# Minibinder variants against an antibiotic biosynthesis monooxygenase

The target is an antibiotic biosynthesis monooxygenase from Nitrososphaeria.

Target sequence: MEKTNENSSFRVLATLEAKSESRQELMDFLVSLVIPARKEEGNISYDLYRSTQNPNEFLFDEVWRTKGDFDRHYDSLKSQNNRERVRGLLAKPLEINTYLRVTE

Starting binder: NIERRLERRLRIYERQLRVVRRLKRRVRRRIRRLKRRLRRAKRNGGSKALIRRLERMIDKLQDNDMALDQIERRIEGNEDFTLNQLEEERRKQ

Co-folded model of the target and the binder:
């Protein structure tokens, strides 16, 4: 039976849109982030999706035990070479939205 | 001049980030102090009114902290995107 304690979770939806010529390069890089992120303390889930409406758009759907666990993950990504690697591939600024669970 | 406009925009973002990060540090220090007071009040049998007041203050500050985090992330995203535009513009030289 899966973990069901959603009341303590912190949800993150991060949207990235690639330049058309860079879609595959961006996707390959984003895929490479998934397994390491899932191993970080406090990660509940970490999934990457491609939009069915815009093939250049990708969505990370992340769930963390606490806001602090996400903050540590995010700070780690900022201190790595990741920002430089992604910077030229995007058609628009990275968008991150966060959510607190209101239902059980 | 496009390059100069982009450079000016980056300087504005850098200033904004310094301000937001200072505010976040202040809010987080206040939260820590209030949480210590709350724990002490609960341990020592403090009045229910005091406990509720402290909880409301902490909740409000946590909302502020989350709003500041969102503002910071938006500025950082815009900064990165603008930096790339500047690098591309400089390559045309």
């Amino acid at each position: 039976m899966e973990k069901t304690n959603e009341n303590s979770s912190f949800r993150v939806l991060a949207t990235l849109e690639a330049k058309s010529e860079s879609r595959q390069e961006l996707m390959d890089f984003l895929v490479s982030l998934v397994i390491p992120a899932r191993k970080e303390e406090g990660n509940i889930s970490y999934d990457l999706y491609r939009s069915t409406q815009n093939p250049n758009e990708f969505l990370f759907d992340e769930v963390w035990r606490t806001k602090g666990d996400f903050d540590r993950h995010y700070d780690s990504l900022k201190s790595q070479n990741n920002r430089e690697r992604v910077r030229g591939l995007l058609a628009k600024p990275l968008e991150i939205n966060t959510y607190l669970r209101v239902t059980e | 001049n496009i390059e100069r406009r982009l450079e000016r925009r980056l300087r504005i973002y850098e200033r904004q980030l310094r301000v937001v990060r200072r505010l976040k540090r202040r809010v987080r220090r206040r939260i820590r102090r209030l949480k210590r007071r709350l724990r002490r009040a609960k341990r020592n049998g403090g009045s229910k009114a005091l406990i509720r007041r402290l909880e409301r203050m902490i909740d409000k500050l946590q909302d502020n902290d989350m709003a500041l985090d969102q503002i910071e992330r938006r500025i950082e995203g815009n900064e990165d995107f603008t930096l790339n535009q500047l690098e591309e513009e400089r390559r045309k030289q």

All structures and binding outcomes here are computed predictions, not assay measurements.

## Asp69Glu/Phe81Ile/Glu87Trp/Glu88Gln

In the starting binder, the initial parent, Asp69, Glu87 and Glu88 form salt bridges with target Lys67, Arg87 and Lys19, respectively. Phe81 rests on the target's Ala91–Pro93 loop. The swaps bring a large predicted loss. The variant has no reliable placement, leaving the cause unresolved.

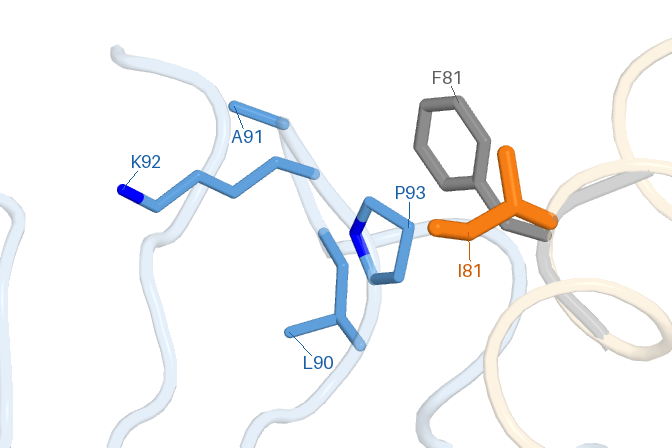
Phe81Ile is overlaid on the parent's pose near target Leu90–Pro93, with the old side chain gray, the new one orange and target residues blue. These views use one predicted model apiece and draw its polar contacts as dashes; the description keeps to bonds found in a majority of the models.

## Asp69Lys/Arg73Lys/Asp80Glu/Leu83Phe

Binder Asp69 pairs with target Lys67, Arg73 lies against target Tyr74 and Ile96, Asp80 bridges target Arg83 and Arg87, and Leu83 touches that same Arg87. This variant is predicted to bind far worse. Its position is uncertain, though Lys69 could repel target Lys67.

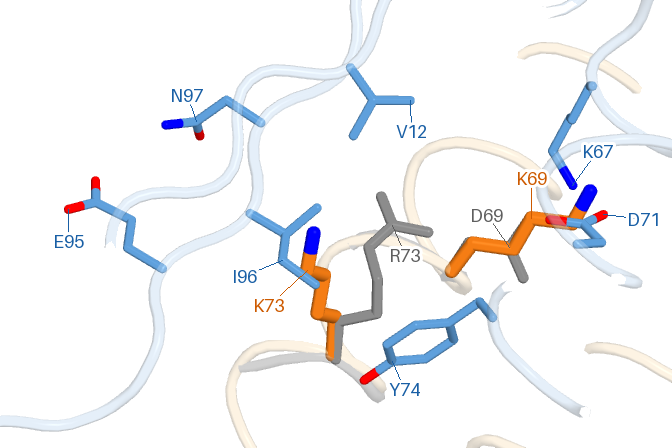
Arg73Lys and Asp69Lys are overlaid on the parent's pose near target Lys67, Asp71, Tyr74 and Ile96.

## Met66Phe/Arg73His/Asp80Gln/Glu87Ser

Binder Met66 contacts target Lys67 and Leu100, Arg73 meets target Tyr74 and Ile96, and both acids pair with target arginines. By the model, binding becomes much less likely. No dependable complex emerges, and removing two complementary charges may contribute.

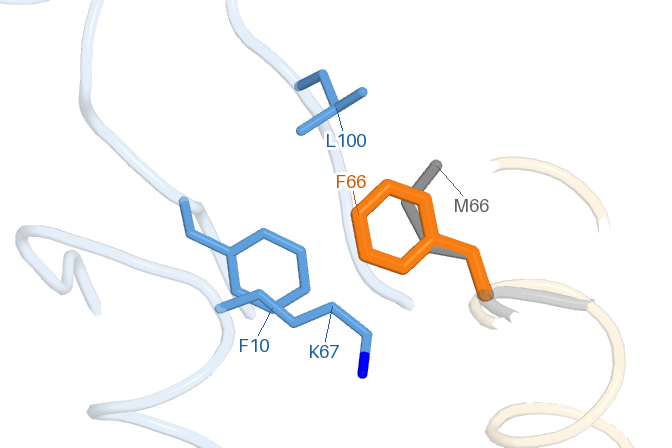
Met66Phe is overlaid on the parent's pose beside target Phe10, Lys67 and Leu100.

## Arg28Asn/Gly77Lys/Glu79Ala/Asp80Tyr

Binder Arg28 sits near target Lys67, Gly77 grazes target Pro93, Glu79 lacks a lasting partner, and Asp80 bridges the target arginines. The variant ranks far lower and cannot be placed reliably. Losing acids and adding lysine plausibly suits this basic patch poorly.

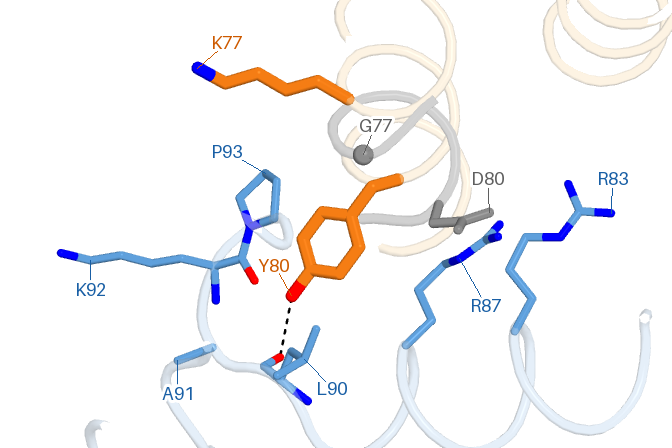
Asp80Tyr and Gly77Lys appear with target Arg83, Arg87 and Leu90–Pro93.

## Glu72Tyr/Arg73Val/Phe81Leu/Glu87Arg

Binder Glu72 has no regular contact, while Arg73 and Phe81 cover target Tyr74/Ile96 and Ala91–Pro93, and Glu87 pairs with target Arg87. A large predicted loss follows. The binding mode is undetermined, but the new arginine could repel that former partner.

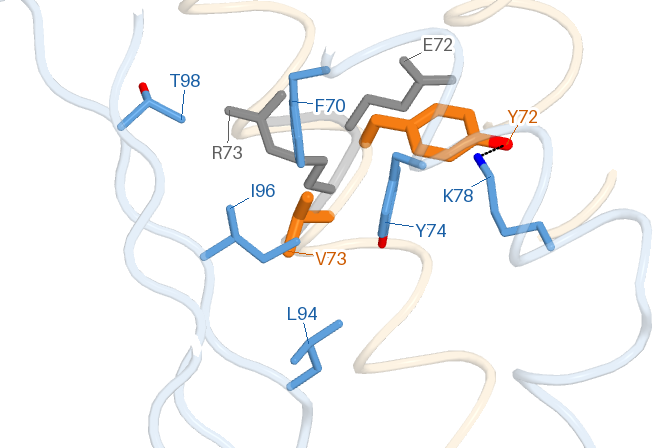
Arg73Val and Glu72Tyr are shown with target Phe70, Tyr74, Lys78 and Ile96.

## Glu76Asp

Binder Glu76 hydrogen-bonds to target Tyr74 and forms a salt bridge with target Lys78. The variant ranks about level with the parent, which is retained. Asp76 keeps both interactions, and binder Arg73 also reaches target Phe70. Either acid length apparently serves.

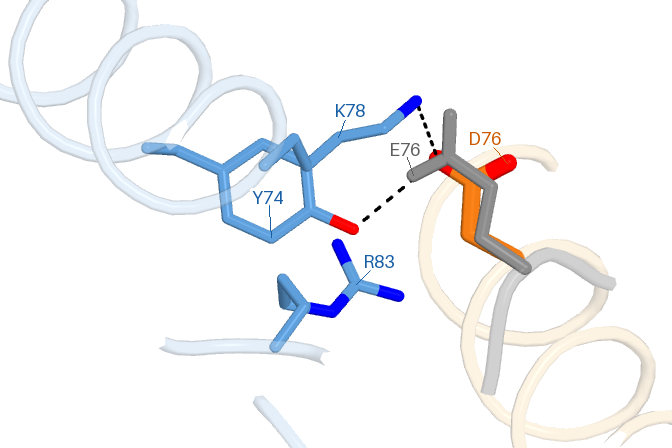
Glu76Asp is shown beside target Tyr74, Lys78 and Arg83.

## Leu83Pro

Binder Leu83, in the second helix, leans against target Arg87. With proline, the variant is predicted to bind much worse and has no credible docking position. Proline cannot donate a backbone hydrogen bond and probably distorts the contacting helix.

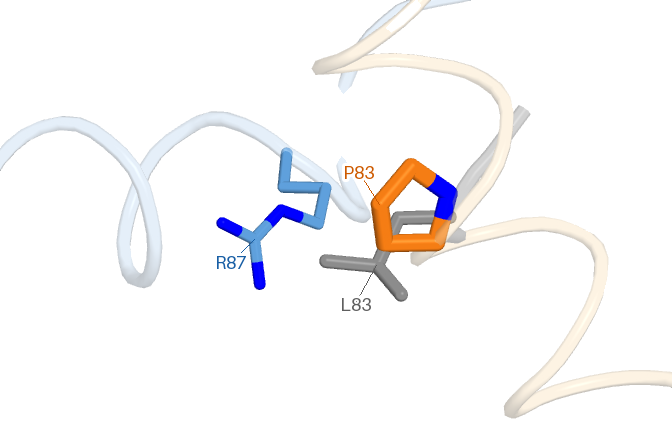
Leu83Pro is overlaid on the parent's pose beside target Arg87.

## Arg73Tyr

Binder Arg73 lies across target Tyr74 and Ile96. This swap yields a predicted gain, and the variant becomes the parent. Tyr73 keeps those contacts, while binder Glu79 gains a salt bridge to target Arg83. A neutral ring likely suits this aromatic and aliphatic surface better than a flexible cation.

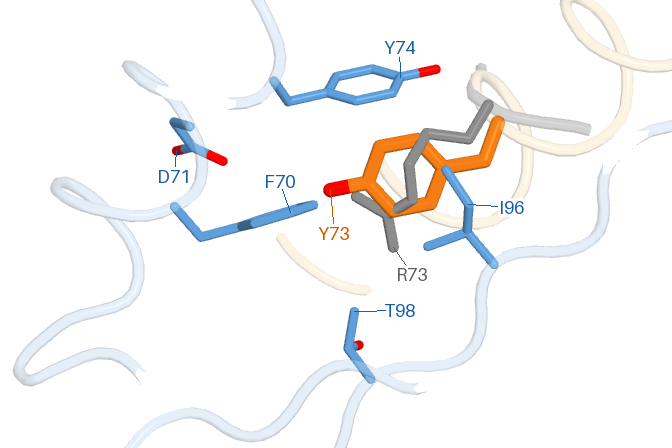
Arg73Tyr is shown among target Phe70, Asp71, Tyr74, Ile96 and Thr98.

## Gln70Phe/Asp80Glu/Phe81Leu/Glu88Thr

Binder Gln70 hydrogen-bonds to target Thr98, Asp80 and Glu88 pair with the target's arginines and Lys19, and Phe81 covers the target loop. The variant ranks far below the Tyr73 parent. Without a trustworthy complex, the loss cannot be traced, although phenylalanine cannot supply Gln70's hydrogen bond.

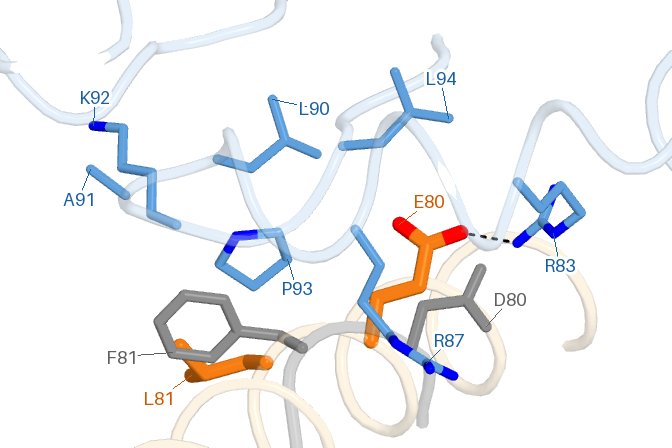
Phe81Leu and Asp80Glu appear with target Arg83, Arg87 and Leu90–Leu94.

## Leu83Ile

Binder Leu83 touches target Arg87. Predicted binding is essentially unchanged, so the parent stays. Ile83 makes the same contact, suggesting that either aliphatic shape can lie along the arginine.

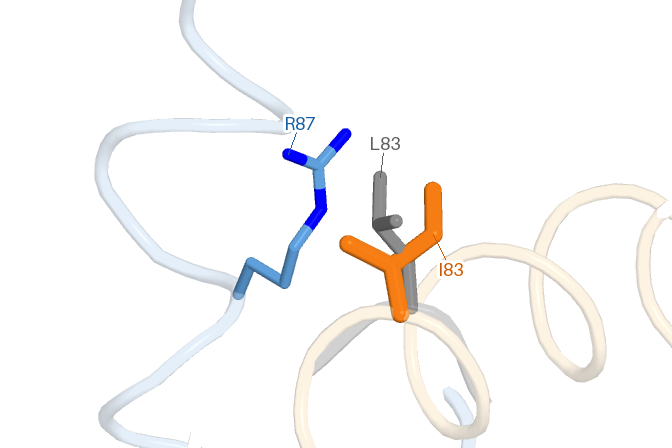
Leu83Ile is shown against target Arg87.

## Asp69Leu/Gln70Leu/Glu76Ser/Glu79Ser

These binder residues make polar contacts with target Lys67, Thr98, Tyr74/Lys78 and Arg83, respectively. The variant is much less likely to bind, by the model. Leu69 meets target Lys67 and Asp71, and binder Met66 reaches target Phe10, but Leu70 and Ser76 only brush the surface and Ser79 disengages. The added packing apparently cannot replace the salt bridges and hydrogen bonds.

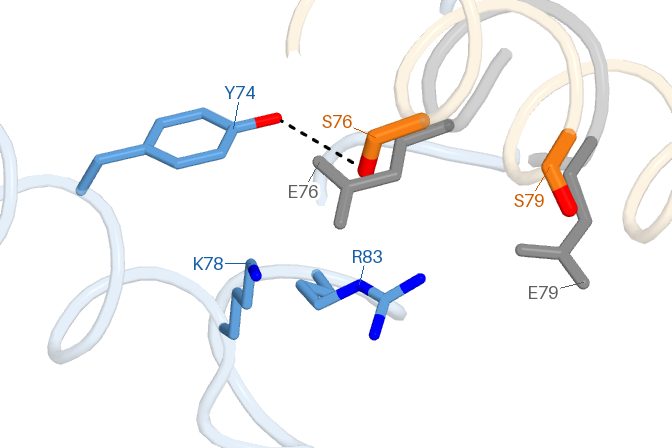
Glu76Ser and Glu79Ser are shown with target Tyr74, Lys78 and Arg83.

## Arg28His/Tyr73Met/Asn78Ser/Asn84Tyr

In this parent, Arg28 pairs with target Asp71, Tyr73 covers target Tyr74 and Ile96, Asn78 skims target Pro93, and Asn84 touches target Arg87. The result is a predicted loss. Met73 adds target Phe70, and Tyr84 adds target Gly88 and a hydrogen bond to target Lys19. However, salt bridges from binder positions 28, 79 and 88 disappear, which may outweigh those additions.

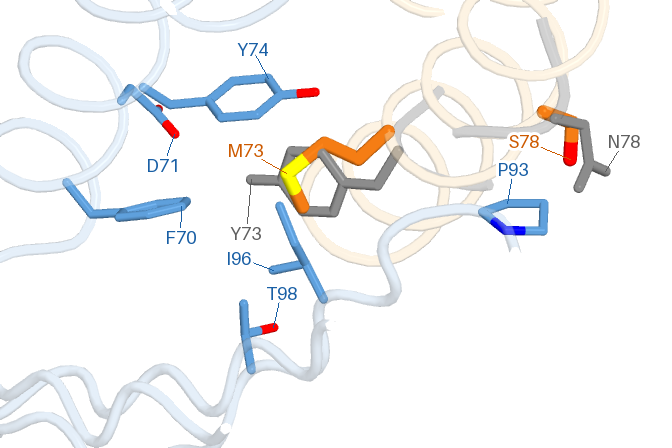
Tyr73Met and Asn78Ser appear with target Phe70, Tyr74, Pro93 and Ile96.

## Arg21Ser/Asp80Glu/Phe81Trp/Glu87Lys

Binder Arg21 lies near the like-charged target Lys78, Asp80 and Glu87 pair with target arginines, and Phe81 sits on the target loop. The combination ranks far lower. Trp81 extends to target Leu90, but neither Glu80 nor Lys87 forms a salt bridge with target Arg87, and binder Glu79 loses target Arg83. Weaker charge pairing is a likely cause.

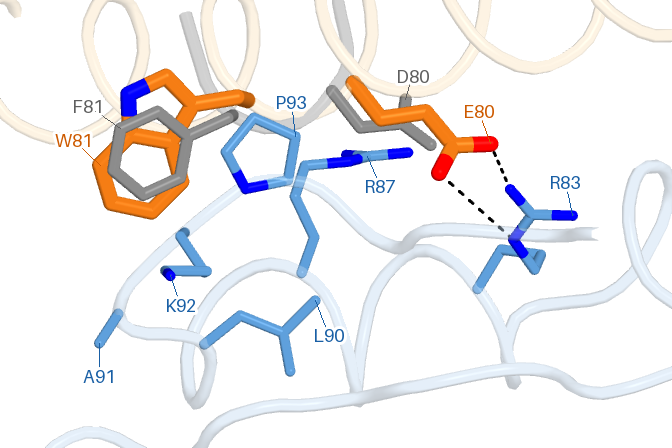
Phe81Trp and Asp80Glu are shown with target Arg83, Arg87 and Leu90–Pro93.

## Arg28Asp/Gln70Asn/Phe81Ile/Glu87Trp

The parent's residues engage target Asp71, Thr98, Ala91–Pro93 and Arg87, respectively. This variant is predicted to bind worse. Asp28 and Trp87 find no stable partners, Asn70 loses the hydrogen bond, and Ile81 gives up target Ala91. Binder Glu79 and Asn84 also lose their arginine contacts, so the cost may be spread across several sites.

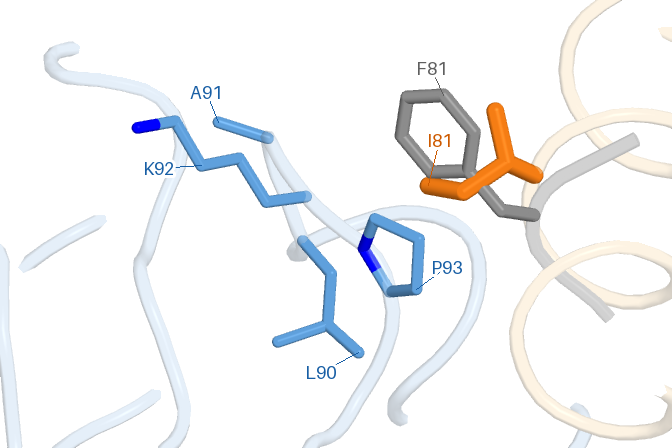
Phe81Ile is shown beside target Leu90–Pro93.

## Gln62Glu/Asp63Met/Asp69Ser/Asn84Ala

Binder Gln62 and Asp63 have no persistent contacts. Asp69 pairs with target Lys67 but lies near the acidic target Asp71, and Asn84 touches target Arg87. The variant ranks higher and is the new parent.

Ser69 hydrogen-bonds to target Lys67, binder Tyr73 gains a hydrogen bond to target Asp71, and Ala84 keeps the arginine contact. Glu62 grazes target Thr4 and Asn5, and Met63 grazes target Leu100. Relief of acid–acid repulsion may help, although no swap is isolated.

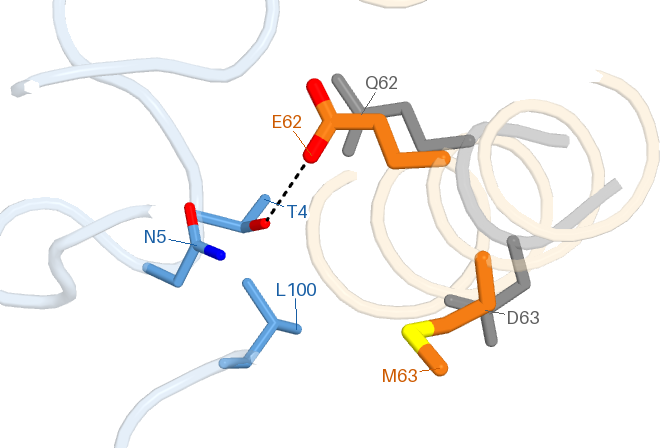
Gln62Glu and Asp63Met appear with target Thr4, Asn5 and Leu100.

## Arg28Lys/Glu62Gln/Met66Gln/Ser69Asn

Binder Arg28 pairs with target Asp71, Glu62 skims the target's N-terminal region, Met66 contacts target Phe10, Lys67 and Leu100, and Ser69 bonds to that lysine. Together the swaps give a large predicted loss. Gln66 retains only the lysine, Lys28 loses its salt bridge, and the hydrogen bonds from binder positions 69 and 73 vanish. A polar amide probably suits the Phe10/Leu100 patch poorly.

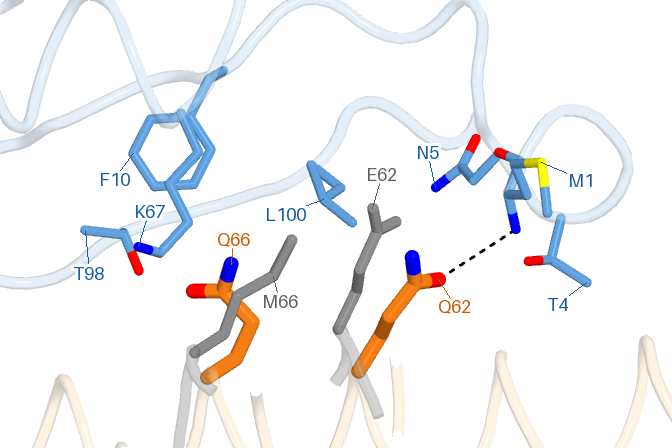
Met66Gln and Glu62Gln are shown with target Thr4, Asn5, Phe10, Lys67 and Leu100.

## Asp59Arg/Glu62Ile/Asn78Ala/Ala84Arg

Binder Asp59 and Glu62 lightly touch the target's N-terminal region, Asn78 brushes target Pro93, and Ala84 meets target Arg87. By the model, this variant is far less likely to bind. The first three positions remain marginal. Arg84 lies against target Arg87 and Gly88 and near target Lys19, so repulsion is a plausible explanation.

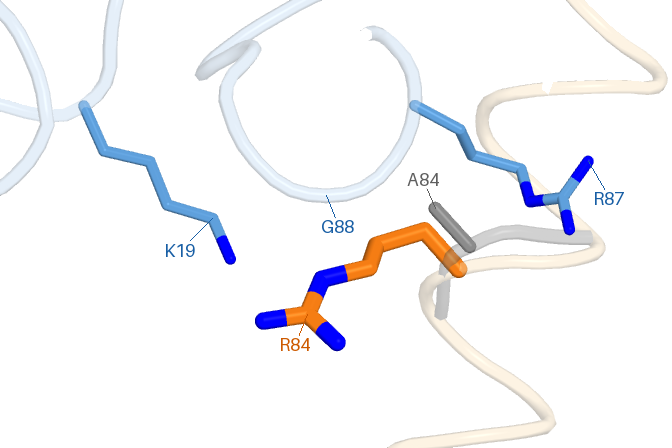
Ala84Arg is shown with target Lys19, Arg87 and Gly88.

## Asp59Trp

Binder Asp59 makes only glancing contact with target Thr4. The swap leaves predicted binding about the same and is not kept. Trp59 has no consistent partner, although binder Met63 settles against target Leu100. Position 59 appears peripheral.

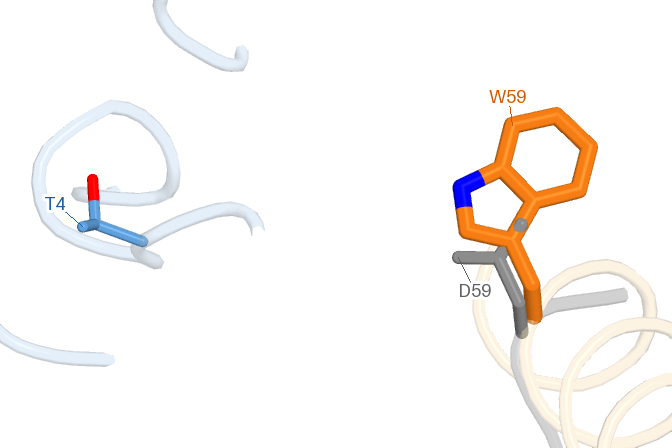
Asp59Trp is shown near target Thr4.

## Arg21Phe/Asp59Trp/Met66Ile/Gly77Ala

Binder Arg21 sits near target Lys78, Asp59 grazes target Thr4, Met66 covers target Phe10, Lys67 and Leu100, and Gly77 skims target Pro93 and Leu94. The variant is predicted to bind better, and all four swaps carry forward.

Ile66 preserves methionine's contacts, Ala77 nestles against target Leu94, and binder Met63 engages target Leu100. Phe21 removes a like-charge pairing, while Trp59 again lacks a partner. Binder Arg28 and Tyr73 lose their bonds to target Asp71, and binder Asp65 and Glu72 approach target acids. Better nonpolar packing and alanine's helix preference may outweigh these costs, but the credit cannot be divided.

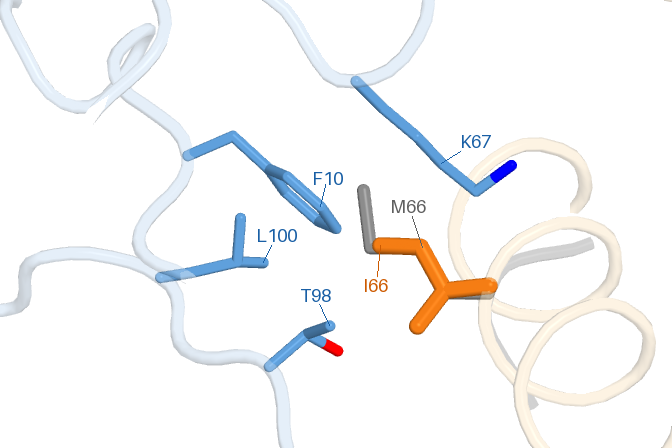
Met66Ile is shown with target Phe10, Lys67, Thr98 and Leu100.

## The resulting design

The last variant is the best overall, ranking far above the start with a confidently predicted interface. It carries Arg21Phe/Asp59Trp/Gln62Glu/Asp63Met/Met66Ile/Asp69Ser/Arg73Tyr/Gly77Ala/Asn84Ala.

Final binder: NIERRLERRLRIYERQLRVVFRLKRRVRRRIRRLKRRLRRAKRNGGSKALIRRLERMIWKLEMNDIALSQIEYRIEANEDFTLAQLEEERRKQ

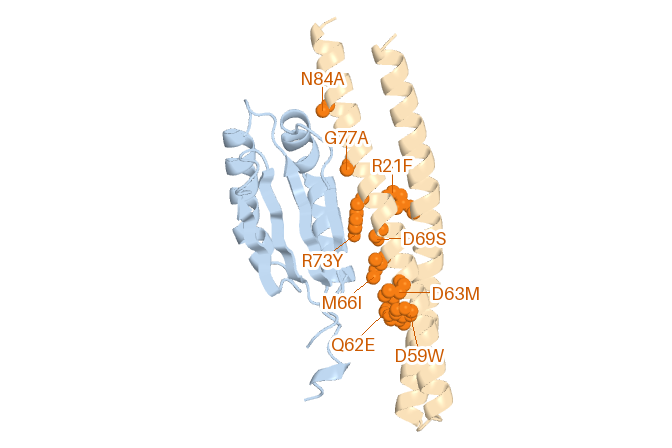
The final complex shows the target in pale blue, the binder in pale orange and side chains changed from the start as orange spheres.

## What the predictions favor

The binder's second helix carries the interface. The clearest preference is tyrosine at binder position 73, against target Phe70, Tyr74 and Ile96. Evidence from combined swaps favors methionine at 63 by target Leu100, an aliphatic residue at 66 by target Phe10 and Leu100, alanine at 77 by target Leu94, and phenylalanine at 81 on the target's Ala91–Pro93 loop.

The predictions also favor binder acids at 76, 79, 80 and 87, facing target Lys78, Arg83 and Arg87. Glutamate or aspartate serves at 76, whereas every variant replacing Asp80 ranks far lower, though always with other swaps. Binder Ser69 and Gln70 supply hydrogen bonds to target Lys67 and Thr98. Beside target Arg87, leucine or isoleucine fits position 83 and alanine fits 84.

The modelled outcomes argue against proline at 83, a polar residue at 66, positive charges at 69, 77, 84 or 87, and trading away several salt bridges for extra packing.